The target is an ABC transporter substrate-binding protein from Paenibacillus.

Target sequence: MADYEKEAAEAREKIKQAIGNETVMFLRLSDKEVRYYSKRNYEVLYDDLGLQPPDSIPDPSDSMKVISLEVLPSINPDHIFFLTEDSAVSSEIQNSQLWKNLKAVKNNHVYMLDYGLWFQGPGGPIGQSKIIEETLKISSLIFAK

Starting minibinder: SMREELRRLLVRAVAEAFELGKQGVSPEELAPLFALIFALMEALDAVDEEEEERERRRGGGRG

Predicted starting complex, target first:
Amino acid sequence: MADYEKEAAEAREKIKQAIGNETVMFLRLSDKEVRYYSKRNYEVLYDDLGLQPPDSIPDPSDSMKVISLEVLPSINPDHIFFLTEDSAVSSEIQNSQLWKNLKAVKNNHVYMLDYGLWFQGPGGPIGQSKIIEETLKISSLIFAK
Amino acid sequence: SMREELRRLLVRAVAEAFELGKQGVSPEELAPLFALIFALMEALDAVDEEEEERERRRGGGRG
């Protein structure tokens, strides 16, 4: 099946069955700040897949906006995808009581990737081109199983 | 198109992550799938940026 809209509708149903109306937030640590992270993918994630953003975040299309750590408890999403870097700052955040008291943290619903391990290899623009190719290879391996 | 293929993979990867999580697969075991999800998001951003640059060059050549 090659129809994106059909595949997205099927994925939307699977997500609804798995997490219901639980909220999902995407965060990025960069320049020592925690940021709201959706980039150009907002339509796929929230519109097409029907993920529920937390009620109290800014305009979801406003990617990379700084969010203070003190605000996270009031947002308190059910699920966090967290693209991190700077392991010292990342560790400091994760050891804080504000972080540990988040619902997503207590329920083990924090899904993390270290940006430096994925995107900061030597090569710059060549590395970015290879990232697309490598991503397609990895997806073939994961979904073939 | 490349954009459509990456979008299909992204929707599939996110759904798979939540399905496996519901089945009890731990976030540690799901780490490769999370890496794929973030990689797909970055790859889509790169594809969109390349297309916007291409359109700017065509528009500049006509203007």
């Amino acid at each position: 099946m090659a129809d994106y809209e059909k595949e997205a509708a099927e994925a939307r149903e699977k997500i609804k069955q798995a997490i219901g109306n639980e909220t999902v937030m995407f965060l990025r640590l960069s320049d020592k700040e925690v940021r709201y992270y959706s980039k150009r993918n907002y339509e796929v994630l929230y519109d097409d897949l029907g993920l529920q953003p937390p009620d109290s975040i800014p305009d979801p299309s406003d990617s990379m906006k700084v969010i203070s750590l003190e605000v996270l408890p009031s947002i308190n999403p059910d699920h966090i995808f967290f693209l991190t870097e700077d392991s010292a700052v990342s560790s400091e955040i994760q050891n804080s009581q504000l972080w540990k008291n988040l619902k997503a943290v207590k329920n083990n619903h924090v899904y993390m990737l270290d940006y430096g391990l994925w995107f900061q290899g030597p090569g710059g623009p060549i590395g970015q081109s290879k990232i697309i190719e490598e991503t397609l290879k990895i997806s073939s391996l994961i979904f073939a199983k | 198109s490349m954009r459509e293929e990456l979008r299909r993979l992204l929707v599939r990867a996110v759904a798979e992550a939540f399905e496996l999580g519901k089945q009890g697969v731990s976030p540690e075991e799901l780490a490769p799938l999370f890496a794929l999800i973030f990689a797909l998001m970055e790859a889509l951003d790169a594809v969109d940026e390349e297309e916007e640059e291409r359109e700017r060059r065509r528009g500049g050549g006509r203007g």

Every structure described here, and every gain, loss or lack of change, is a computational estimate rather than a measurement.

## Design 1: L10M/F34W

L10M/F34W is predicted to be damaging. In the binder's first helix, M10 keeps leucine's contact with target V44 and adds L45. In the second helix, W34 meets the same target rings as phenylalanine, F81 and Y111. The indole may be bulk this site cannot use, but the contacts do not clearly explain the loss. The starting sequence remains the template, the best design so far.

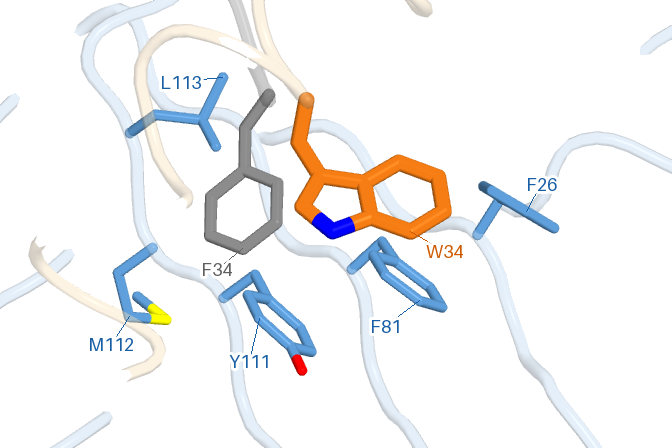
F34W beside target F81, Y111 and L113, with the old side chain gray, the new one orange and target residues blue. In every panel, a dashed line is a polar contact in that particular model; some don't hold up in repeat predictions, and the text doesn't count them.

## Design 2: E4R/F18R

With E4R/F18R, predicted affinity falls sharply. The binder's F18, in the first helix, occupies a largely hydrophobic pocket formed by target I15, I19, V24, H79, F81 and Y111. R18 leaves it for target A11 and a salt bridge with D48, and the binder shifts. Position 4 makes little contact either way, so the vacated pocket is the likelier cause. Both swaps are dropped.

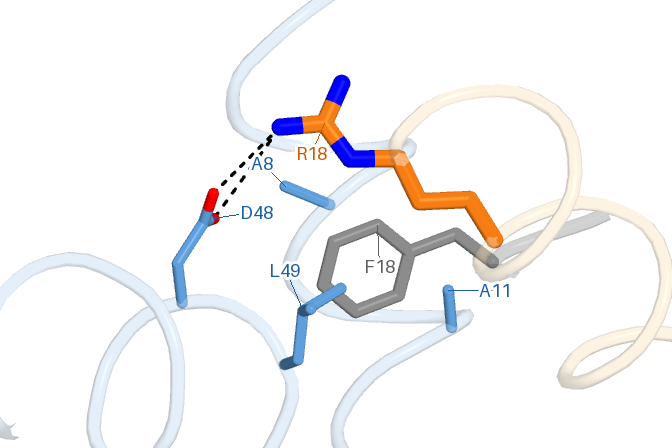
F18R near target A11, D48 and L49, with the old binder laid onto the new pose.

## Design 3: E19V/A39W

The pair E19V/A39W is predicted to be advantageous. V19 rests against target K14, as glutamate did. In the second helix, A39 reached only target T135, whereas W39 also spreads across W118, F119 and E134. The added surface may help, but a broader contact need not be a stronger one, and V19 could equally be responsible. This design becomes the template.

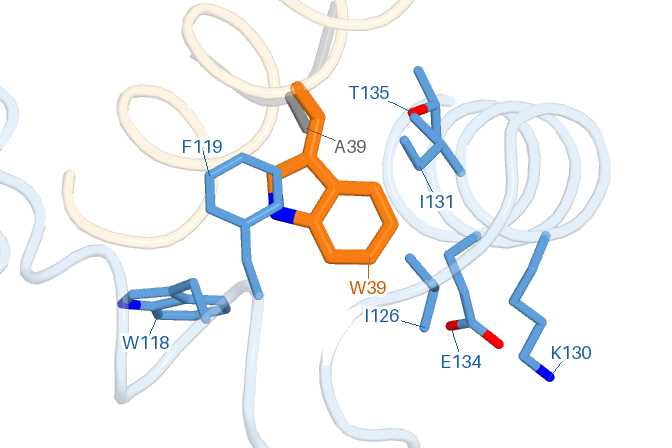
A39W among target W118, F119, E134 and T135.

## Design 4: F38A/W39L/M41L/A46S

Predicted affinity falls with F38A/W39L/M41L/A46S, all in the second helix. The binder's F38 lies against target Y37, F81, F82, L83 and L113, of which alanine retains only L83. L41 loses methionine's contacts with target Y37 and L45, L39 loses E134, and S46 stays beside Q128. The space left by the ring at 38 is a plausible cause, though no swap is isolated. The template is unchanged.

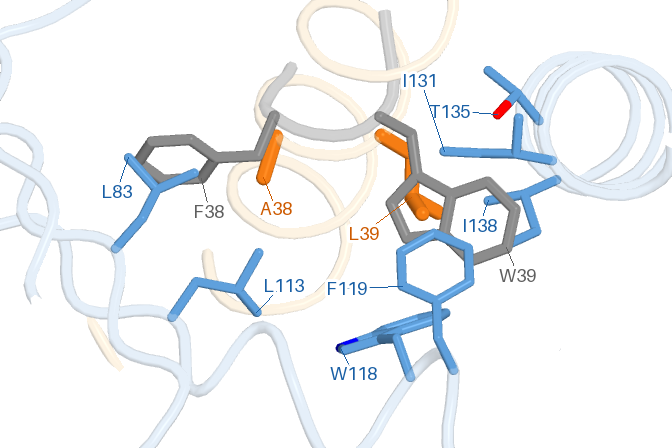
W39L and F38A near target L83, L113, W118, F119 and T135.

## Design 5: R12F/F18H/L33A/F34Y

R12F/F18H/L33A/F34Y is predicted to be severely damaging. Histidine at 18, smaller and more polar than phenylalanine, holds only target I19 and F81 in the pocket. A33 trades target I142 for F143, while F12 and Y34 keep their predecessors' partners. Poor filling of the pocket probably contributes, and none of the swaps is kept.

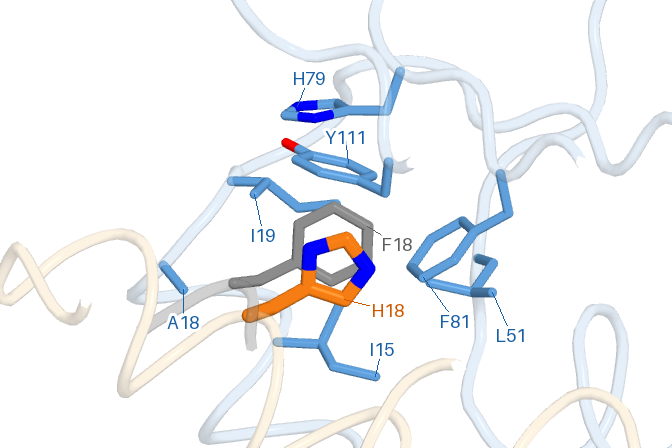
F18H among target I15, I19, H79, F81 and Y111.

## Design 6: E4R/F34V/D45H/A46I

Predicted affinity rises with E4R/F34V/D45H/A46I. V34 reaches target F81 and Y111 with much less bulk than phenylalanine, and the neighboring turn of the binder, at L30, now meets Y111 too. R4 settles against target M1, and I46 stays on Q128. H45 gives up aspartate's salt bridges to target K39 and R40, which therefore seem dispensable.

A compact residue at 34 may let the helix sit closer, although the gain belongs to the set as a whole. All four swaps join E19V/A39W in the new template.

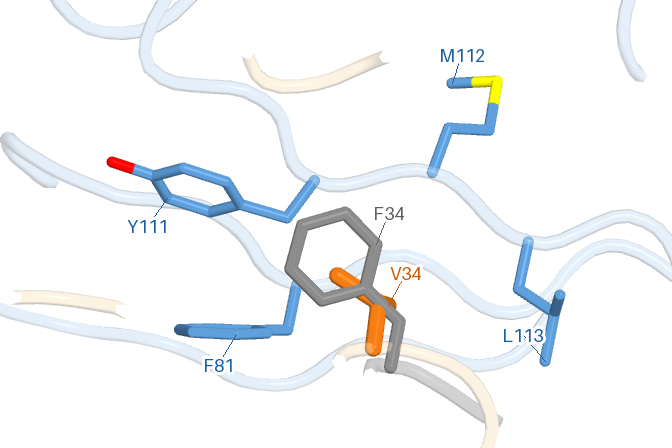
F34V beside target F81, Y111, M112 and L113.

## Design 7: R4E/A31R/V34F/W39A

R4E/A31R/V34F/W39A lowers predicted affinity. The ring restored at 34 meets the same target residues as valine, but the binder's L30 loses target Y111, which fits the idea that bulk here holds the helix away. A39 keeps target F119 and T135 while losing E134 and I138. E4 leaves target M1, and R31 only brushes M112 and L113. The cause cannot be singled out, and the template stands.

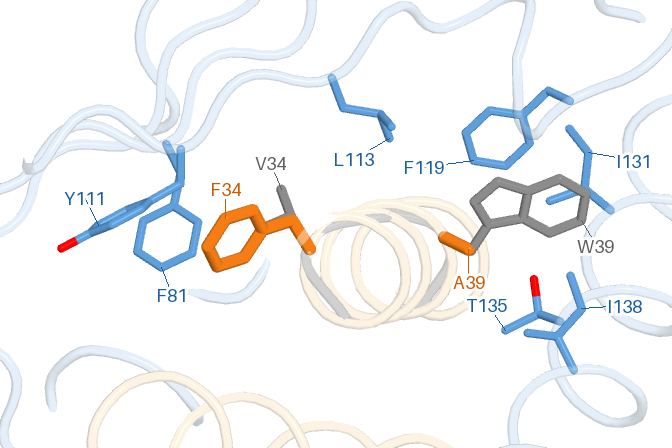
W39A and V34F near target F81, Y111, F119, T135 and I138.

## Design 8: L10K/V34A

L10K/V34A brings a large fall in predicted affinity. Lysine at 10 loses target V44 and puts a charge beside the hydrophobic L45. Alanine at 34 keeps target F81 and gains L113, but no longer reaches Y111. A misplaced charge, too small a side chain at 34, or both could account for the result. Neither swap is retained.

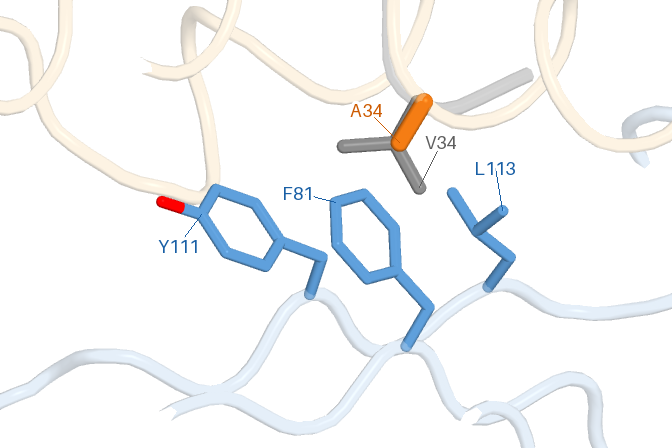
V34A beside target F81, Y111 and L113.

## Design 9: R7N/M41H

The swaps R7N/M41H are predicted to be damaging. In the first helix, the shorter N7 keeps target Y4 but loses V44. The binder's M41 extends to target F26, Y37, Y42 and L45, whereas histidine touches N41 and Y42 and hydrogen-bonds to the backbone of N41. That bond apparently does not repay the nonpolar contact lost at the two positions, so the template stays.

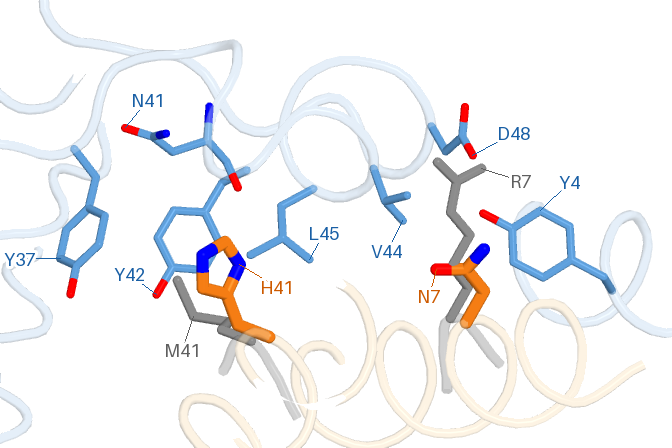
M41H and R7N near target Y4, Y37, N41, Y42, V44 and L45.

## Design 10: L10I/I46V

L10I/I46V is predicted to be tolerated. I10 holds target V44 but lets go of L45, and V46 only grazes Q128. Both swaps preserve aliphatic character, which at position 10 may matter more than reaching every neighbor. With nothing gained, the template keeps L10 and I46.

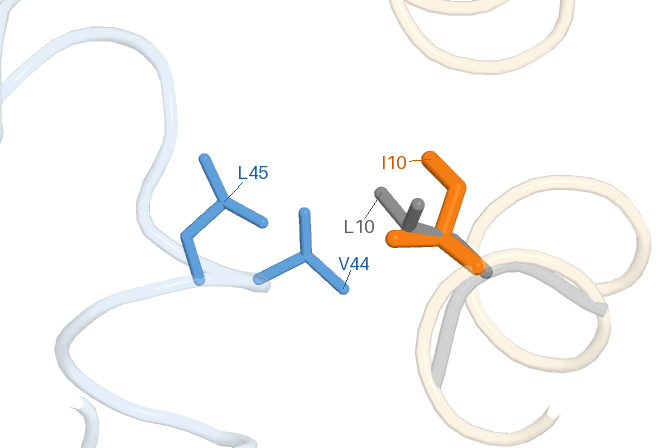
L10I beside target V44 and L45.

## Design 11: L6I/R8Q

Predicted affinity is essentially unchanged by L6I/R8Q, both in the first helix. Position 6 skims target L136 with either side chain. Q8 loses arginine's salt bridge to target E7, but meets Y4 and hydrogen-bonds to the backbone of A2, while the binder's R12 takes over the pairing with E7. These polar contacts appear interchangeable. The template is retained.

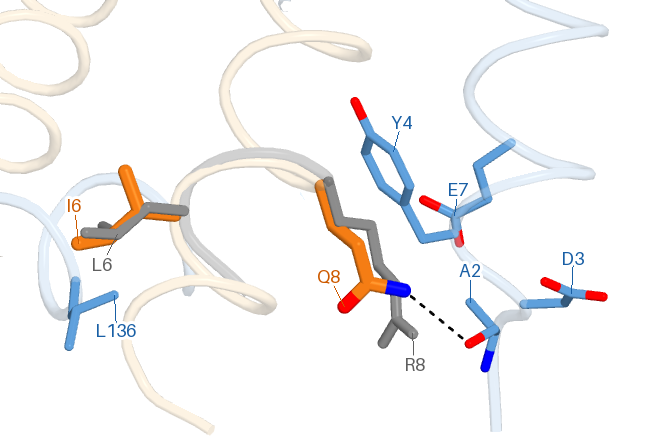
R8Q and L6I near target A2, Y4, E7 and L136.

## Design 12: R7H/R8E/L9F/I37M

For R7H/R8E/L9F/I37M, predicted affinity falls. H7 keeps arginine's partners, F9 adds target L136 and S140 to S139 and F143, and M37 sits more firmly against F26 and F81. E8 loses the salt bridge to target E7, though the binder's R12 again replaces it. The contacts offer no clear explanation, and show that touching more residues does not ensure a better design. The swaps are discarded.

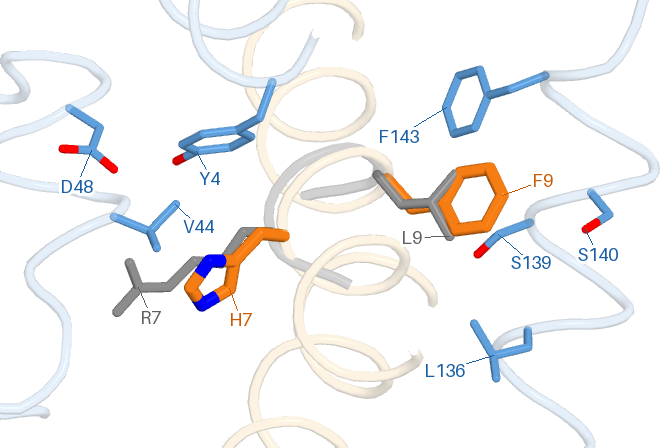
L9F and R7H near target Y4, V44, L136, S139 and F143.

## Design 13: R4E/F18L

R4E/F18L is predicted to be tolerated. Leucine at 18 loses target V24 but retains I15, I19, H79, F81 and Y111, suggesting that the pocket needs a sizable nonpolar group rather than an aromatic ring specifically. E4 has no lasting contact with the target, so arginine's contact with target M1 seems to count for little. The template keeps R4 and F18.

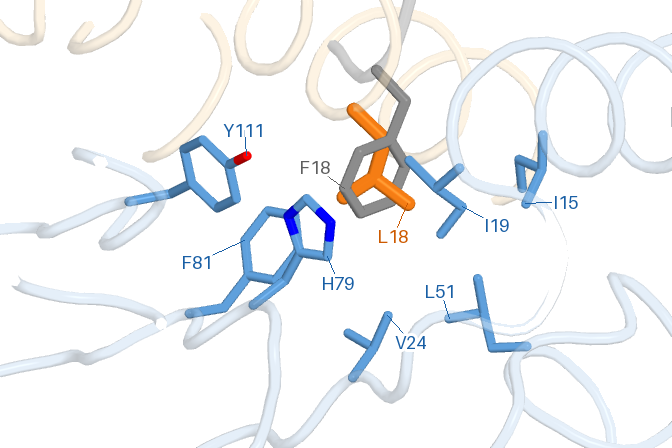
F18L among target I15, I19, V24, H79, F81 and Y111.

## Design 14: R4H/L10D/F18N/M41A

Predicted affinity drops steeply with R4H/L10D/F18N/M41A. The binder cannot be placed reliably on the target, so no new contacts can be read. In the template, L10 covers target V44 and L45, F18 fills its pocket, and M41 reaches target F26 and Y37. Making all of them polar or small plausibly removes too much hydrophobic surface at once. The template remains.

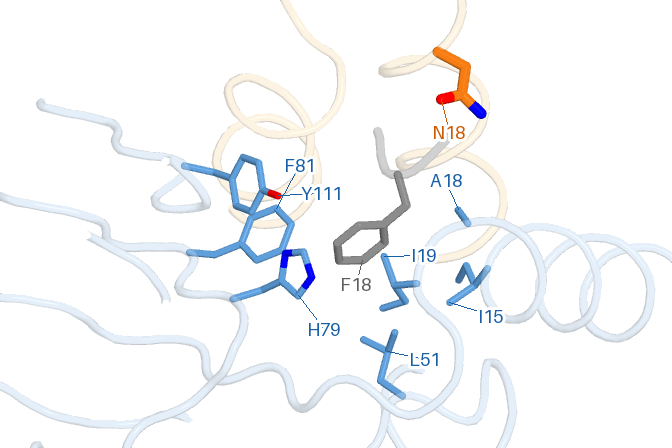
F18N near target I15, I19, H79, F81 and Y111, with the variant laid onto the earlier design's pose.

## Design 15: L10E/F18Y/V34W/W39H

The combination L10E/F18Y/V34W/W39H is predicted to be strongly damaging. E10 puts a carboxylate against target V44 and loses L45. Y18 stays in the pocket but loses target V24 and F81. W34 keeps valine's partners, yet the binder's P27 and L30 part from target Y111, and H39 moves toward target L113 and W118. Charge at 10 and bulk at 34 recur from earlier losses, making them reasonable suspects. Nothing is carried forward.

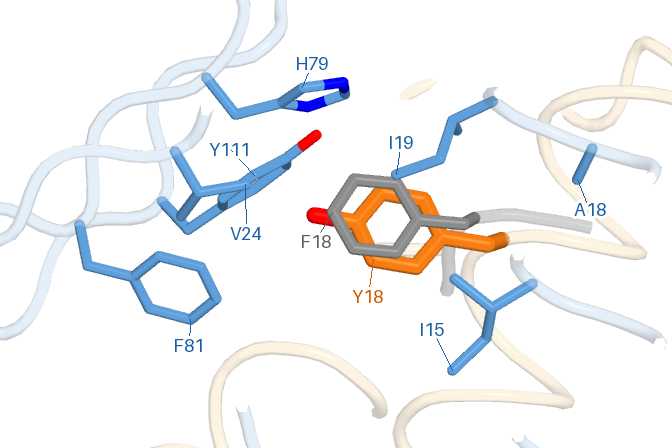
F18Y among target I15, I19, V24, H79, F81 and Y111.

## Design 16: K22M/L36M

With K22M/L36M, predicted affinity falls. K22, late in the binder's first helix, hydrogen-bonds to the backbone of target Q17. Methionine keeps target A18 and adds I19, but cannot donate that bond. M36 meets target S139, I142 and F143, just as leucine does. The missing hydrogen bond is the more visible explanation, though methionine's flexibility may also carry a cost. The template is kept.

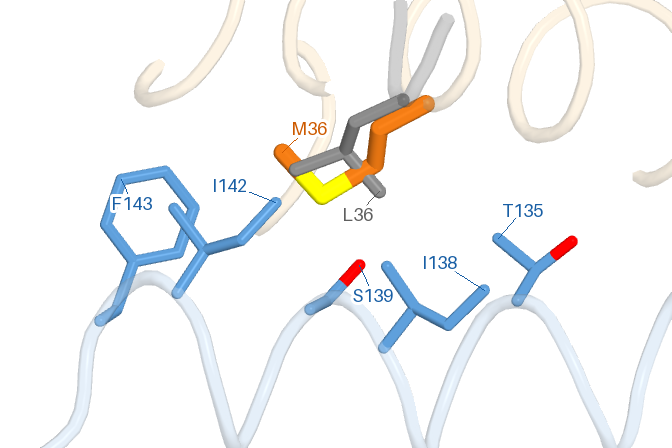
L36M beside target S139, I142 and F143.

## Design 17: W39A/H45D/E51D/R62P

W39A/H45D/E51D/R62P is predicted to be tolerated. A39 again gives up target E134 and I138 while holding F119 and T135, and D45 hydrogen-bonds to target Y42. Positions 51 and 62, in the binder's C-terminal stretch, make no persistent contact. Tryptophan at 39 thus looks optional, unless the new bond offsets its removal. The template does not change.

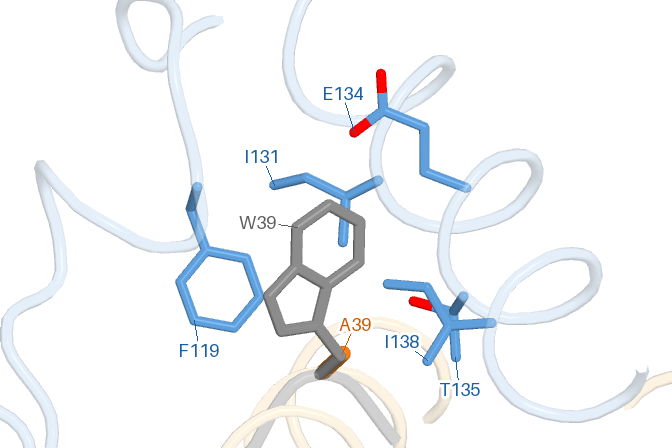
W39A near target F119, E134, T135 and I138.

## Design 18: F18E/K22R/F38Y/E42D

F18E/K22R/F38Y/E42D is predicted to be damaging. E18 remains in the pocket and hydrogen-bonds to target H79 and Y111. Y38 loses target L113 but bonds to the backbone of L27, F81 and F82. R22 loses the bond to target Q17, and D42 preserves the salt bridge with target R28. Burying polar groups costs them their water, and the new bonds may not cover that cost. The swaps are set aside.

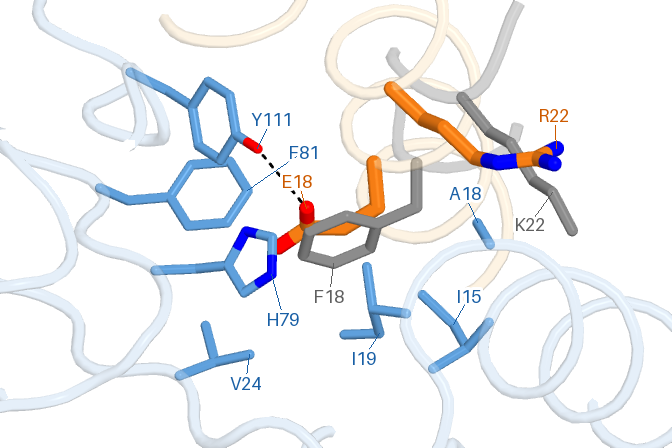
F18E and K22R near target I15, A18, I19, H79, F81 and Y111.

## Design 19: R4E/W39A/R58G/G61R

R4E/W39A/R58G/G61R leaves predicted affinity about level, and the template stands. E4 only grazes target Y4, A39 keeps F119 and T135, and positions 58 and 61 form no stable contact. Since reverting 4 and 39 together costs little here, the loss in design 7 more likely comes from A31R or V34F. The gain in design 3 likewise cannot safely be credited to tryptophan.

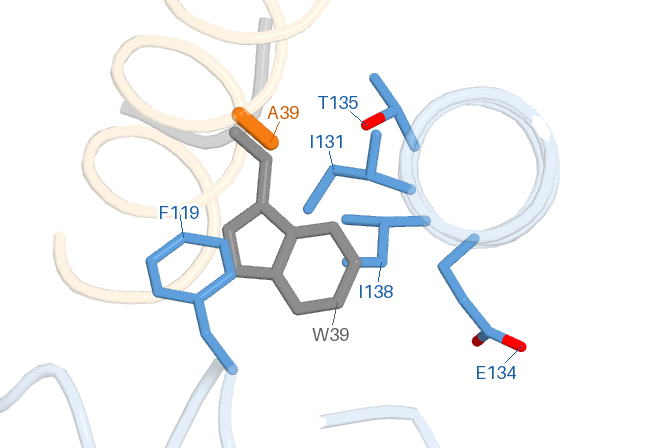
W39A beside target F119, I131, E134, T135 and I138.

## What the target wants

The best design overall is design 6, which carries E4R/E19V/F34V/A39W/D45H/A46I. Its predicted affinity exceeds that of the starting binder, and its interface is modelled with confidence.

Final sequence: SMRRELRRLLVRAVAEAFVLGKQGVSPEELAPLVALIFWLMEALHIVDEEEEERERRRGGGRG

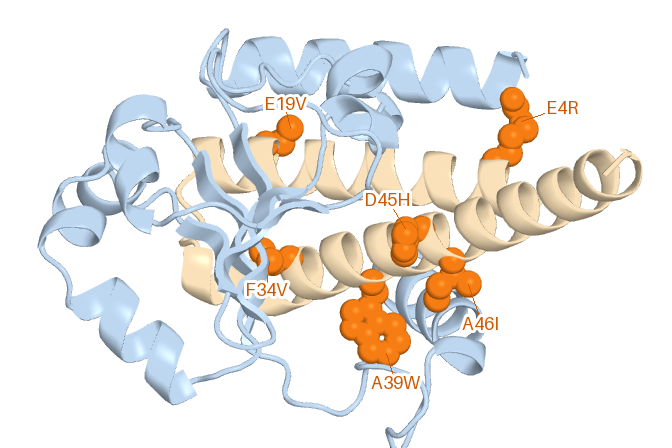
The final complex, with the target pale blue, the binder pale orange and the side chains that differ from the start as orange spheres.

The predictions favor a hydrophobic face spanning both binder helices, though each preference is inferred from swaps made in combination. In the first helix, position 18 suits phenylalanine or leucine in the pocket around target I15, I19, F81 and Y111. Position 10 suits leucine or isoleucine against target V44. Lysine at 22 appears useful for its bond to the backbone of target Q17.

In the second helix, the favored residues are a compact valine at 34 against target F81 and Y111, phenylalanine at 38 against target Y37 and F81 to L83, and methionine at 41 reaching target F26 and Y37. Leucine at 36 covers target I142 and F143. Positions 4, 39 and 45 and the tested C-terminal sites appear permissive, and 6, 8 and 46 accept modest changes.

The predictions disfavor polar or charged side chains at 10, 18, 38 and 41, even where they form new hydrogen bonds or salt bridges. They also argue against aromatic bulk at 34, and against cutting 34, 38 or 41 back to alanine.